# Fitting an antibody to Clostridium sigma-D

A glycine leaves a bare spot among bulky side chains on one helix of our target, the RNA polymerase sigma-D factor from Clostridium. Hydrophobic residues lie to one side of it and acidic residues to the other.

Target sequence: MTLKEKDKLKEEVVKKYIPLVKYIASRVIIGKTKYVEYEDLVGYGMVGLMDALEKFDESKGMKFSSYASIRIKGSMIDELRKNSPISKGAMDKLNK

Starting antibody Fv: VH: DVQLQESGPGLVKPSQSLSLTCTVTGYSITNVGFLNWIRQFPGNKLEWMGYIFKYGLTFYNPSLKSRISITRDTSKNQFFLQLNSVTTEDTATYYCAIKIRISHYWGQGTLVTVSA VL: DIVLTQSPTIMSVSPGEKVTLTCSASSSLSHNRIYWYQQKPGSSPKVWIYSTSNLASGVPARFSGSGSGTSYSLTISSMEAEDAASYFCLQPNFEQTTFGGGTKLELK

Backbone model:
Amino acid sequence: MTLKEKDKLKEEVVKKYIPLVKYIASRVIIGKTKYVEYEDLVGYGMVGLMDALEKFDESKGMKFSSYASIRIKGSMIDELRKNSPISKGAMDKLNK
Amino acid sequence: DVQLQESGPGLVKPSQSLSLTCTVTGYSITNVGFLNWIRQFPGNKLEWMGYIFKYGLTFYNPSLKSRISITRDTSKNQFFLQLNSVTTEDTATYYCAIKIRISHYWGQGTLVTVSA
Amino acid sequence: DIVLTQSPTIMSVSPGEKVTLTCSASSSLSHNRIYWYQQKPGSSPKVWIYSTSNLASGVPARFSGSGSGTSYSLTISSMEAEDAASYFCLQPNFEQTTFGGGTKLELK
Repeated sequence: MTLKEKDKLKEEVVKKYIPLVKYIASRVIIGKTKYVEYEDLVGYGMVGLMDALEKFDESKGMKFSSYASIRIKGSMIDELRKNSPISKGAMDKLNK
Repeated sequence: DVQLQESGPGLVKPSQSLSLTCTVTGYSITNVGFLNWIRQFPGNKLEWMGYIFKYGLTFYNPSLKSRISITRDTSKNQFFLQLNSVTTEDTATYYCAIKIRISHYWGQGTLVTVSA
Repeated sequence: DIVLTQSPTIMSVSPGEKVTLTCSASSSLSHNRIYWYQQKPGSSPKVWIYSTSNLASGVPARFSGSGSGTSYSLTISSMEAEDAASYFCLQPNFEQTTFGGGTKLELK
């Protein structure tokens, strides 16, 4: 498989998971619309998804969708923490 | 300070390809951000053409999908538009634009006329 | 795909008058994702209102934005000469951006 064919397949997989990223963003943004824009969360989640695709290990027995969901949400929360006027402790409680 | 400048030929013949460069200063295009091409037709209508995102992920307007390509060169901090098989209906002012969170940065635009 | 409709195409308003510009969506928009751009002749568009109701930096307080579902508006409480411009609503989306047709606001 050429590098070009591998990149195209990766893009196709990533785009199939956009609805999952959007769903997680819609849950994460609740109560935070003053601090973050929905489309930014989707972007942060897409970074998390692409990282998950690179690092996923089938041999560990977790389904990709479950693994990806953790990475997607984690990426969103990490970016919210960096840019929030709310303290890290308070933000962590809000996101539980 | 984020600045964008479009460059490329102002006149293109029908059936040829339109190619434009956006040169970015004050912001690294390797960061998370939406690197867009947008055009404005005579008569003021705006059309989003597409964008390139982190890791080279692209999204295109479905009406242009068969003709458009957006690429980037992170070493030069530039991103590019190619529109194939142009017609006179592709005559427009072409803008590059970057969305960074709530901030939207636009170039000043470049007019491209498609004429025989 | 969502279609954004702005009517009228041109609106003439006297100084001091209240202005309401409308943007109608073909289907309900979630997350209040309507933006408004202001564009003056010879210049590129500028973000004026983001996420339905938030004023961009430097936008005068006489501007406000509101709406939900399929109906959104930009309001100027008292028209000033510098407010004459074209106003576009848009829906940014991760996969694509949709623009309204624009309303040209003129000072009468």

Every structure and binding outcome here comes from prediction, not measurement. Numbering is sequential along each chain, following no antibody scheme.

Initially, heavy-chain Phe53 and light-chain Phe94 touch that glycine, target Gly43, while heavy-chain Lys99 pairs with target Glu37 and Asp40. Each step mutates the template, the best design so far, and only improvements carry forward.

## Step 1

What's the likely effect of heavy-chain Asn31→Arg? Likely no real change. Neither side chain makes steady contact with the target, so the added charge presumably finds no partner.

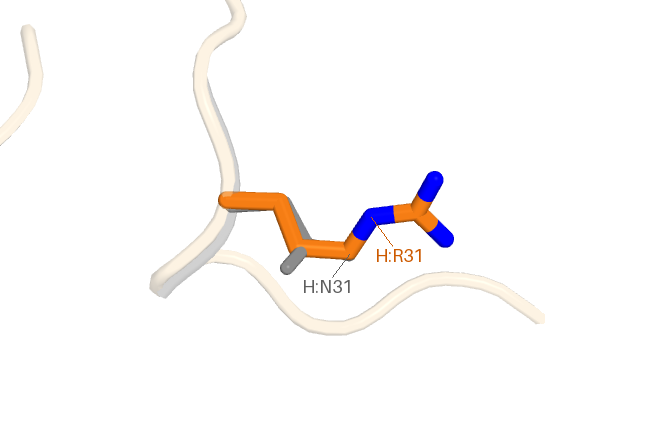
Heavy-chain Asn31→Arg, old side chain gray and new orange, with no target residues (blue in other close-ups) near enough to draw. Throughout, dashed lines are the polar contacts of just the one model drawn; the description keeps to bonds found in a majority of the models.

## Step 2

Could light-chain Glu95→Leu boost binding? No, it likely reduces it. Leucine still touches target Ile18 but cannot keep the salt bridge to Lys22. That may explain the loss, along with heavy-chain contacts to target Glu11 and Lys15 that disappear.

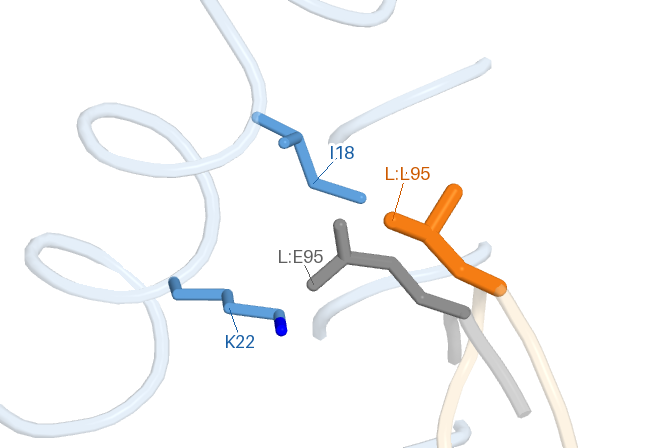
Light-chain Glu95→Leu beside target Ile18 and Lys22.

## Step 3

Would heavy-chain Phe53→Leu + Thr58→His + light-chain His31→Phe be a gain or a loss? Neither, as predicted. Leu53 only grazes target Gly43, and His58 drops the hydrogen bonds to target Glu11 and Lys15. Phe31 reaches beyond target Tyr38 to Ser26 and Ile29, perhaps compensating.

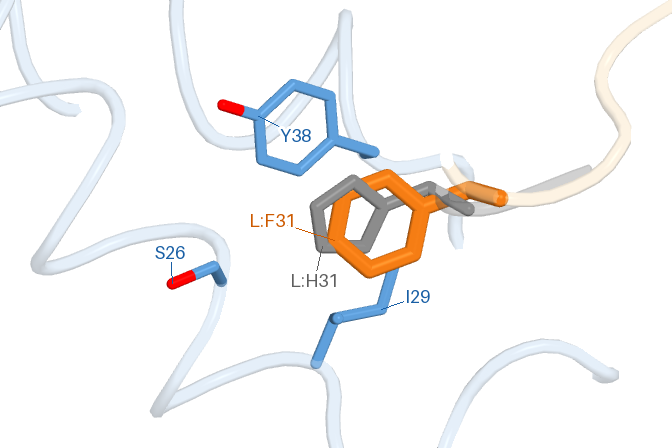
Light-chain His31→Phe with target Ser26, Ile29 and Tyr38.

## Step 4

How does heavy-chain Gly33→Leu + Lys99→Arg + light-chain Glu95→Leu look? Promising: predicted binding improves, and all three enter the template. Leu33 lies against target Asp40, Gly43 and Tyr44, where glycine offers no side chain. Arg99 keeps both salt bridges, while Leu95 again loses one. Since Leu95 alone is unfavourable, the gain probably comes from the heavy-chain pair.

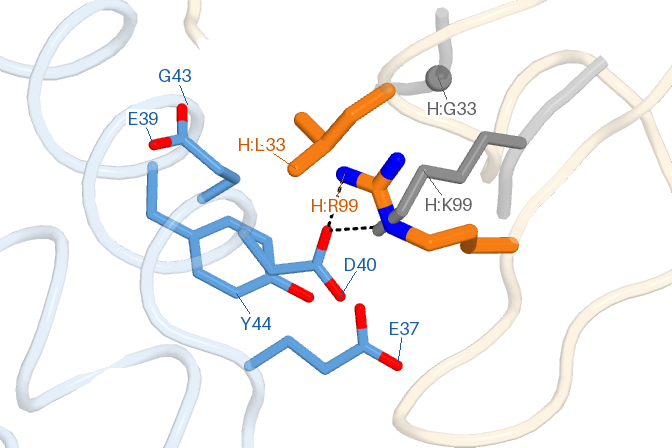
Heavy-chain Gly33→Leu + Lys99→Arg with target Glu37, Asp40, Gly43 and Tyr44.

## Step 5

What's the verdict on heavy-chain Phe53→Leu + Ile102→Val + light-chain Asn93→Ser? Unfavourable, with much weaker predicted binding. Leu53 gives up close packing against target Gly43 and Met46, and the shorter Val102 leaves target Tyr35 and Val36. Position 93 stays peripheral. Losing two packing sites together is a plausible cause.

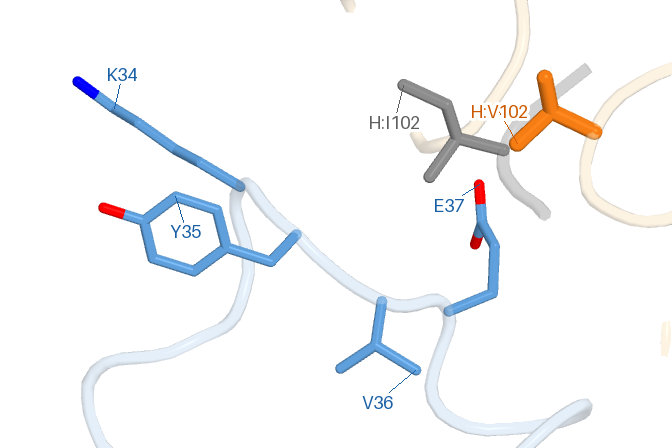
Heavy-chain Ile102→Val beside target Lys34 through Glu37.

## Step 6

Would you expect heavy-chain Arg101→Ser + light-chain Tyr35→Arg + Leu95→Gly to help? No, predicted engagement seems unaffected. Ser101 releases target Asn83 and Gly95 releases target Ile18, while Arg35 replaces a hydrogen bond to target Glu37 with a salt bridge. The lost contacts may be minor, or offset by new ones.

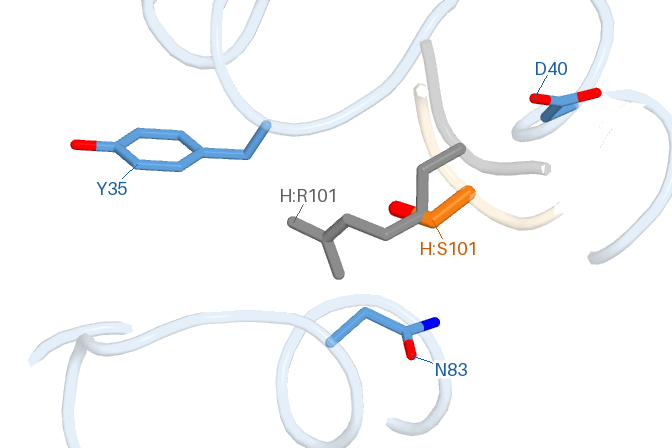
Heavy-chain Arg101→Ser with target Tyr35, Asp40 and Asn83.

## Step 7

What's the likely effect of heavy-chain Arg99→Ala + light-chain Tyr50→Arg + Leu95→Thr? Likely a loss in binding. Ala99 forfeits the salt bridges to target Glu37 and Asp40, and Thr95 merely brushes target Ile18. Arg50 supplies its own bridge to target Glu37, apparently too little compensation.

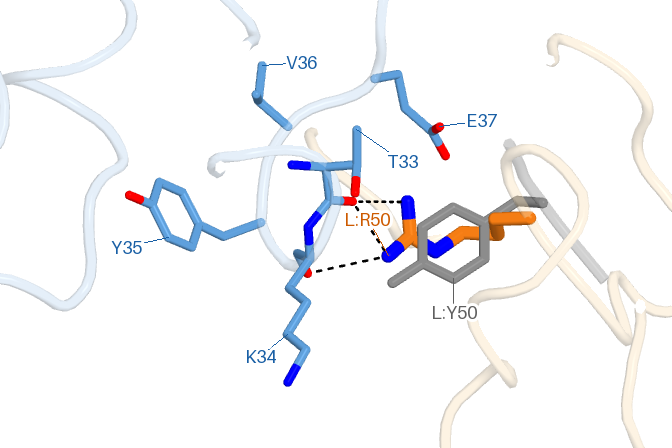
Light-chain Tyr50→Arg beside target Thr33 through Glu37.

## Step 8

Could heavy-chain Tyr55→Leu boost binding? Yes, it likely does, and the template adopts it. Tyrosine touches target Val47, whereas leucine reaches both Val47 and Met50. A compact, nonpolar side chain seems to fit this hydrophobic stretch of helix better.

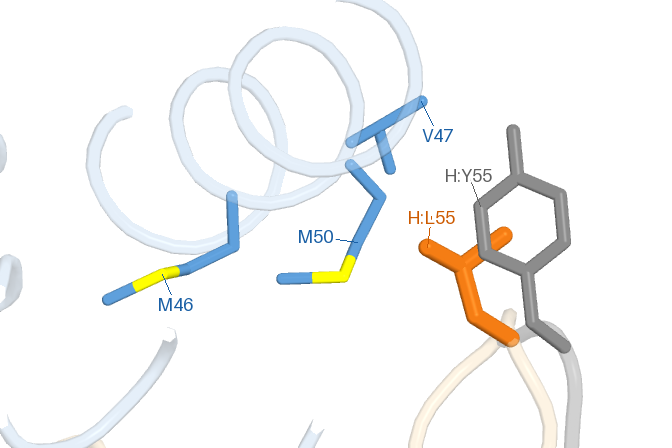
Heavy-chain Tyr55→Leu with target Met46, Val47 and Met50.

## Step 9

Would heavy-chain Phe34→Tyr + Phe53→Leu + Arg99→Lys be a gain or a loss? A large predicted loss. Tyr34 hydrogen-bonds to the target backbone at Glu39 and Gly43, and Lys99 pairs with target Glu37 and Asp40. However, Leu53 scarcely reaches target Gly43 and Met46, and the antibody shifts position, which may outweigh the polar gains.

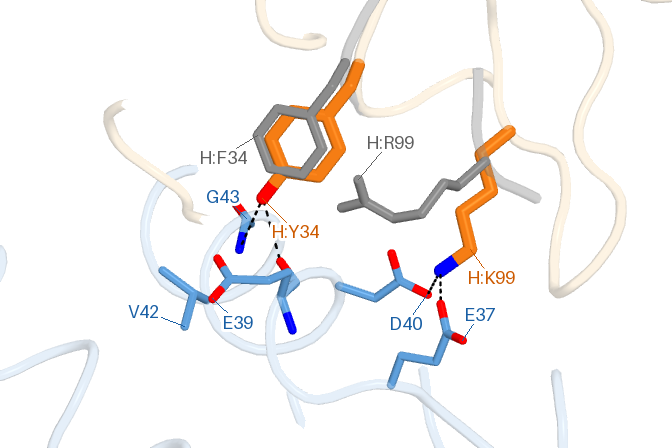
Heavy-chain Phe34→Tyr + Arg99→Lys with target Glu37, Glu39, Asp40 and Gly43.

## Step 10

How does light-chain Arg33→Tyr + Tyr50→Gly + Phe94→Thr look? Unremarkable, with modelled binding unchanged. Tyr33 adds packing against target Ile29 and Thr33, while Gly50 lets go of target Lys34. Thr94 loses target Val14 and Gly43 but adds a hydrogen bond to Glu39. These exchanges may cancel.

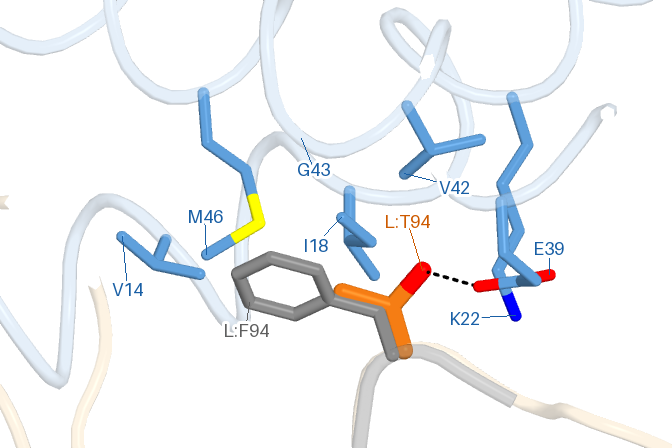
Light-chain Phe94→Thr with target Ile18, Glu39, Val42 and Met46.

## Step 11

What's the verdict on heavy-chain Leu33→Ile + Phe34→Tyr + light-chain Arg33→Lys? Neutral: predicted binding is unchanged. Ile33 retains target Gly43 and Tyr44 but not Asp40, and Lys33 still meets target Tyr38. Tyr34 again hydrogen-bonds to the target backbone, so extra hydrogen bonds need not bring a net gain.

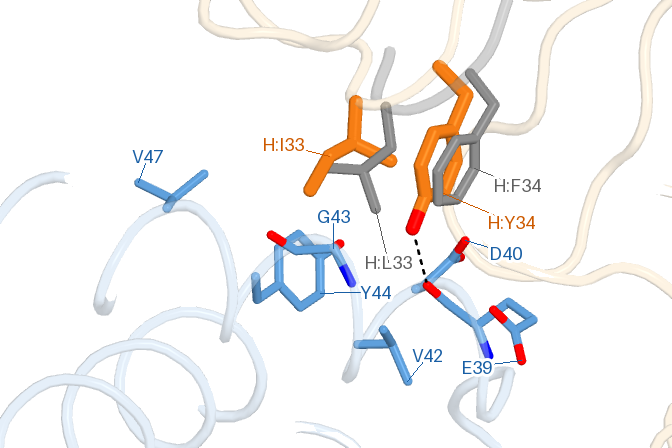
Heavy-chain Leu33→Ile + Phe34→Tyr with target Glu39, Asp40, Gly43 and Tyr44.

## Step 12

Would you expect heavy-chain Arg99→Gly + Ile102→Val + His104→Phe to help? No, it is expected to hinder engagement severely. Gly99 loses the salt bridge to target Asp40, Val102 the packing against target Tyr35, and Phe104 the hydrogen bond to target Glu37. Stripping partners from the acidic patch probably contributes.

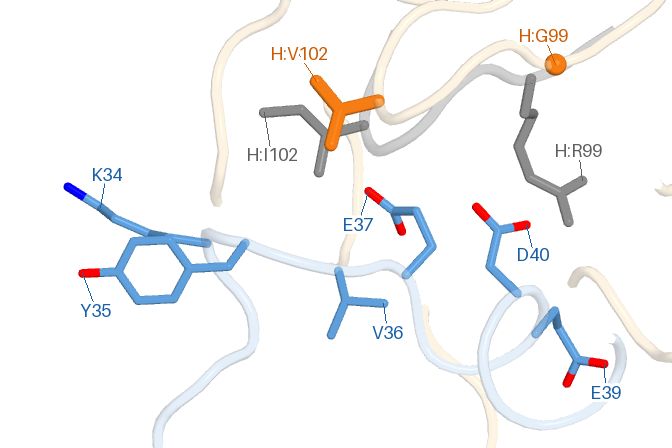
Heavy-chain Arg99→Gly + Ile102→Val with target Tyr35, Glu37 and Asp40.

## Step 13

What's the likely effect of heavy-chain Ile102→Leu + light-chain Asn32→Asp + Phe94→Val? Likely a gain, and all three join the template. Leu102 extends from target Tyr35 to Val36. Asp32 forms a salt bridge with target Lys22, despite the like charge of nearby Glu39. The smaller Val94 makes fewer contacts but retains target Ile18, Val42 and Met46. No single mutation can take the credit.

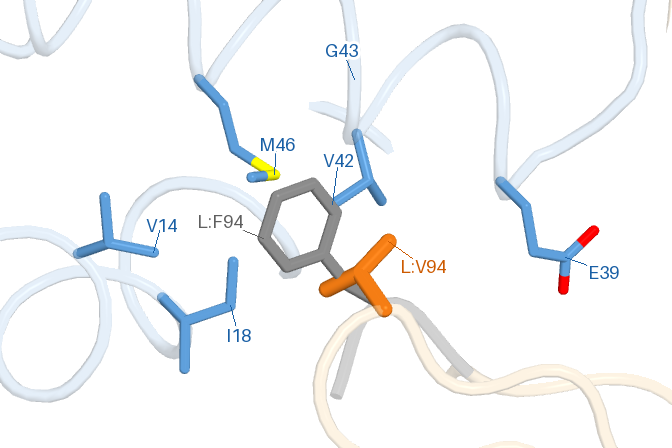
Light-chain Phe94→Val with target Ile18, Val42 and Met46.

## Step 14

Could heavy-chain Phe53→Gln + Arg99→Asn + light-chain Arg33→Lys boost binding? No, it likely reduces it sharply. Polar Gln53 only skims target Gly43, Met46 and Val47, and neutral Asn99 loses both salt bridges. Lys33 gives up only marginal contacts, so the heavy-chain mutations are the likelier cause.

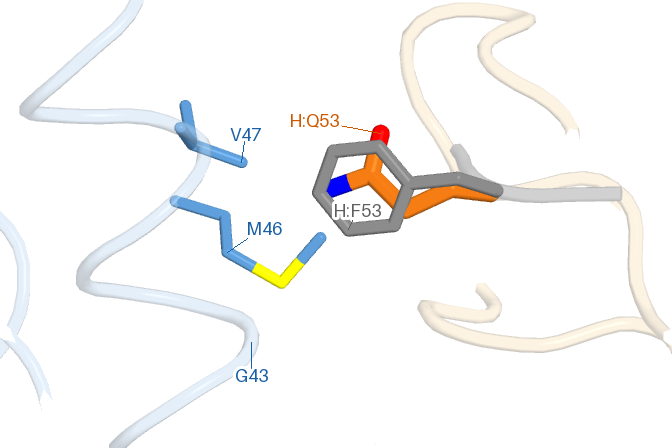
Heavy-chain Phe53→Gln with target Gly43, Met46 and Val47.

## Step 15

Would heavy-chain Leu33→Ile + Phe34→Asn + Leu55→Pro be a gain or a loss? A large computed loss. Ile33 drops target Asp40, while Asn34 and the unchanged heavy-chain Phe53 both lose target Gly43. Pro55 keeps target Val47 and Met50, though it may strain its loop. Reduced packing over the glycine could contribute.

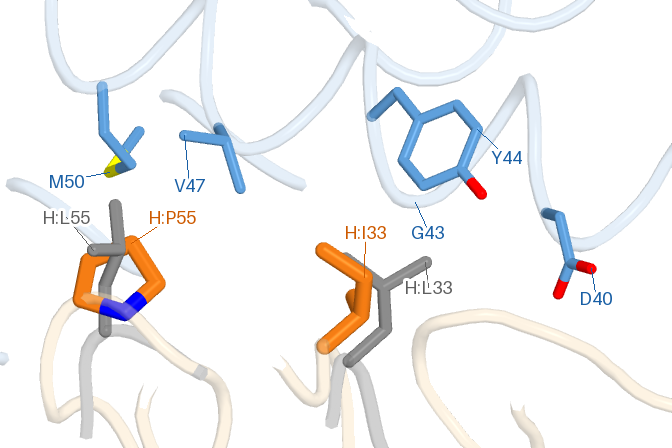
Heavy-chain Leu33→Ile + Leu55→Pro with target Gly43, Tyr44, Val47 and Met50.

## Step 16

How does heavy-chain Phe53→Ile look? Poor; predicted binding deteriorates greatly. Isoleucine loses target Gly43 and Val47 and hardly reaches Met46. Hydrophobicity alone seems insufficient: a broad ring probably covers this surface better. Leucine's neutral showing in step 3 may reflect its companion mutations or the earlier template.

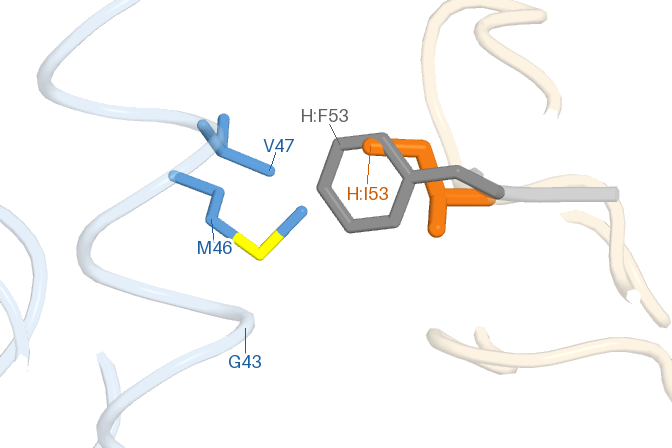
Heavy-chain Phe53→Ile with target Gly43, Met46 and Val47.

## Step 17

What's the verdict on heavy-chain Leu33→Ala + Ser103→Asp + light-chain Tyr50→Val? Unfavourable, with far weaker predicted binding. Ala33 falls short of target Asp40 and Tyr44, and Val50 loses the hydrogen bond to the backbone of target Lys34. Asp103 makes no steady contact and may be repelled by the acidic patch. Any of these could contribute.

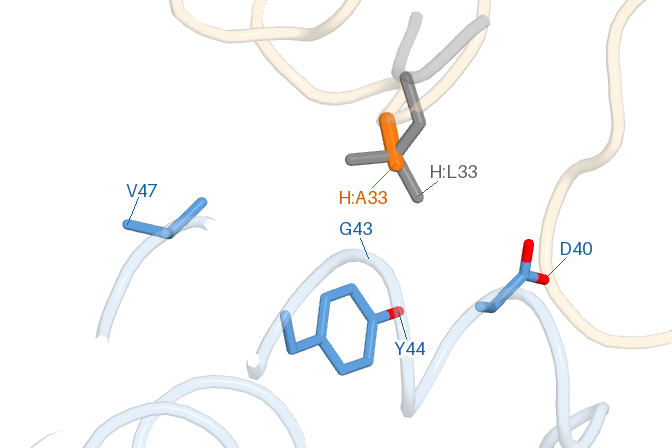
Heavy-chain Leu33→Ala with target Asp40, Gly43, Tyr44 and Val47.

## What this target wants

The best design is the template from step 13, predicted to bind far better than the start. It carries heavy-chain Gly33→Leu + Tyr55→Leu + Lys99→Arg + Ile102→Leu and light-chain Asn32→Asp + Phe94→Val + Glu95→Leu.

Final sequence: VH: DVQLQESGPGLVKPSQSLSLTCTVTGYSITNVLFLNWIRQFPGNKLEWMGYIFKLGLTFYNPSLKSRISITRDTSKNQFFLQLNSVTTEDTATYYCAIRIRLSHYWGQGTLVTVSA VL: DIVLTQSPTIMSVSPGEKVTLTCSASSSLSHDRIYWYQQKPGSSPKVWIYSTSNLASGVPARFSGSGSGTSYSLTISSMEAEDAASYFCLQPNVLQTTFGGGTKLELK

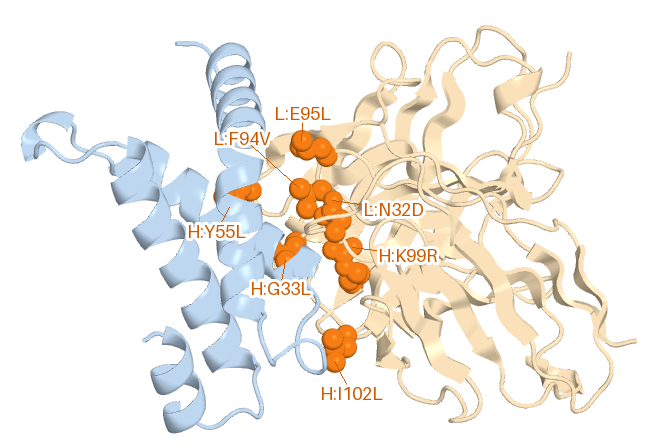
The final complex, target pale blue and binder pale orange, with mutated side chains as orange spheres.

The predictions favour hydrophobic cover from target Gly43 to Met50. Single mutations support phenylalanine at heavy-chain 53 and leucine at 55, while combined mutations suggest a large aliphatic side chain at heavy-chain 33 and an aromatic one at 34.

They also favour positive charge at heavy-chain 99, facing target Glu37 and Asp40, supported by a hydrogen bond from heavy-chain His104. With less certainty, they favour leucine at heavy-chain 102 against target Tyr35 and Val36, and an acidic light-chain residue near target Lys22. Light-chain 94 appears to tolerate smaller side chains.

The predictions argue against removing the ring at heavy-chain 53. Neutralising heavy-chain 99 or shrinking heavy-chain 33 or 102 also looks best avoided, although those changes appear only alongside other mutations.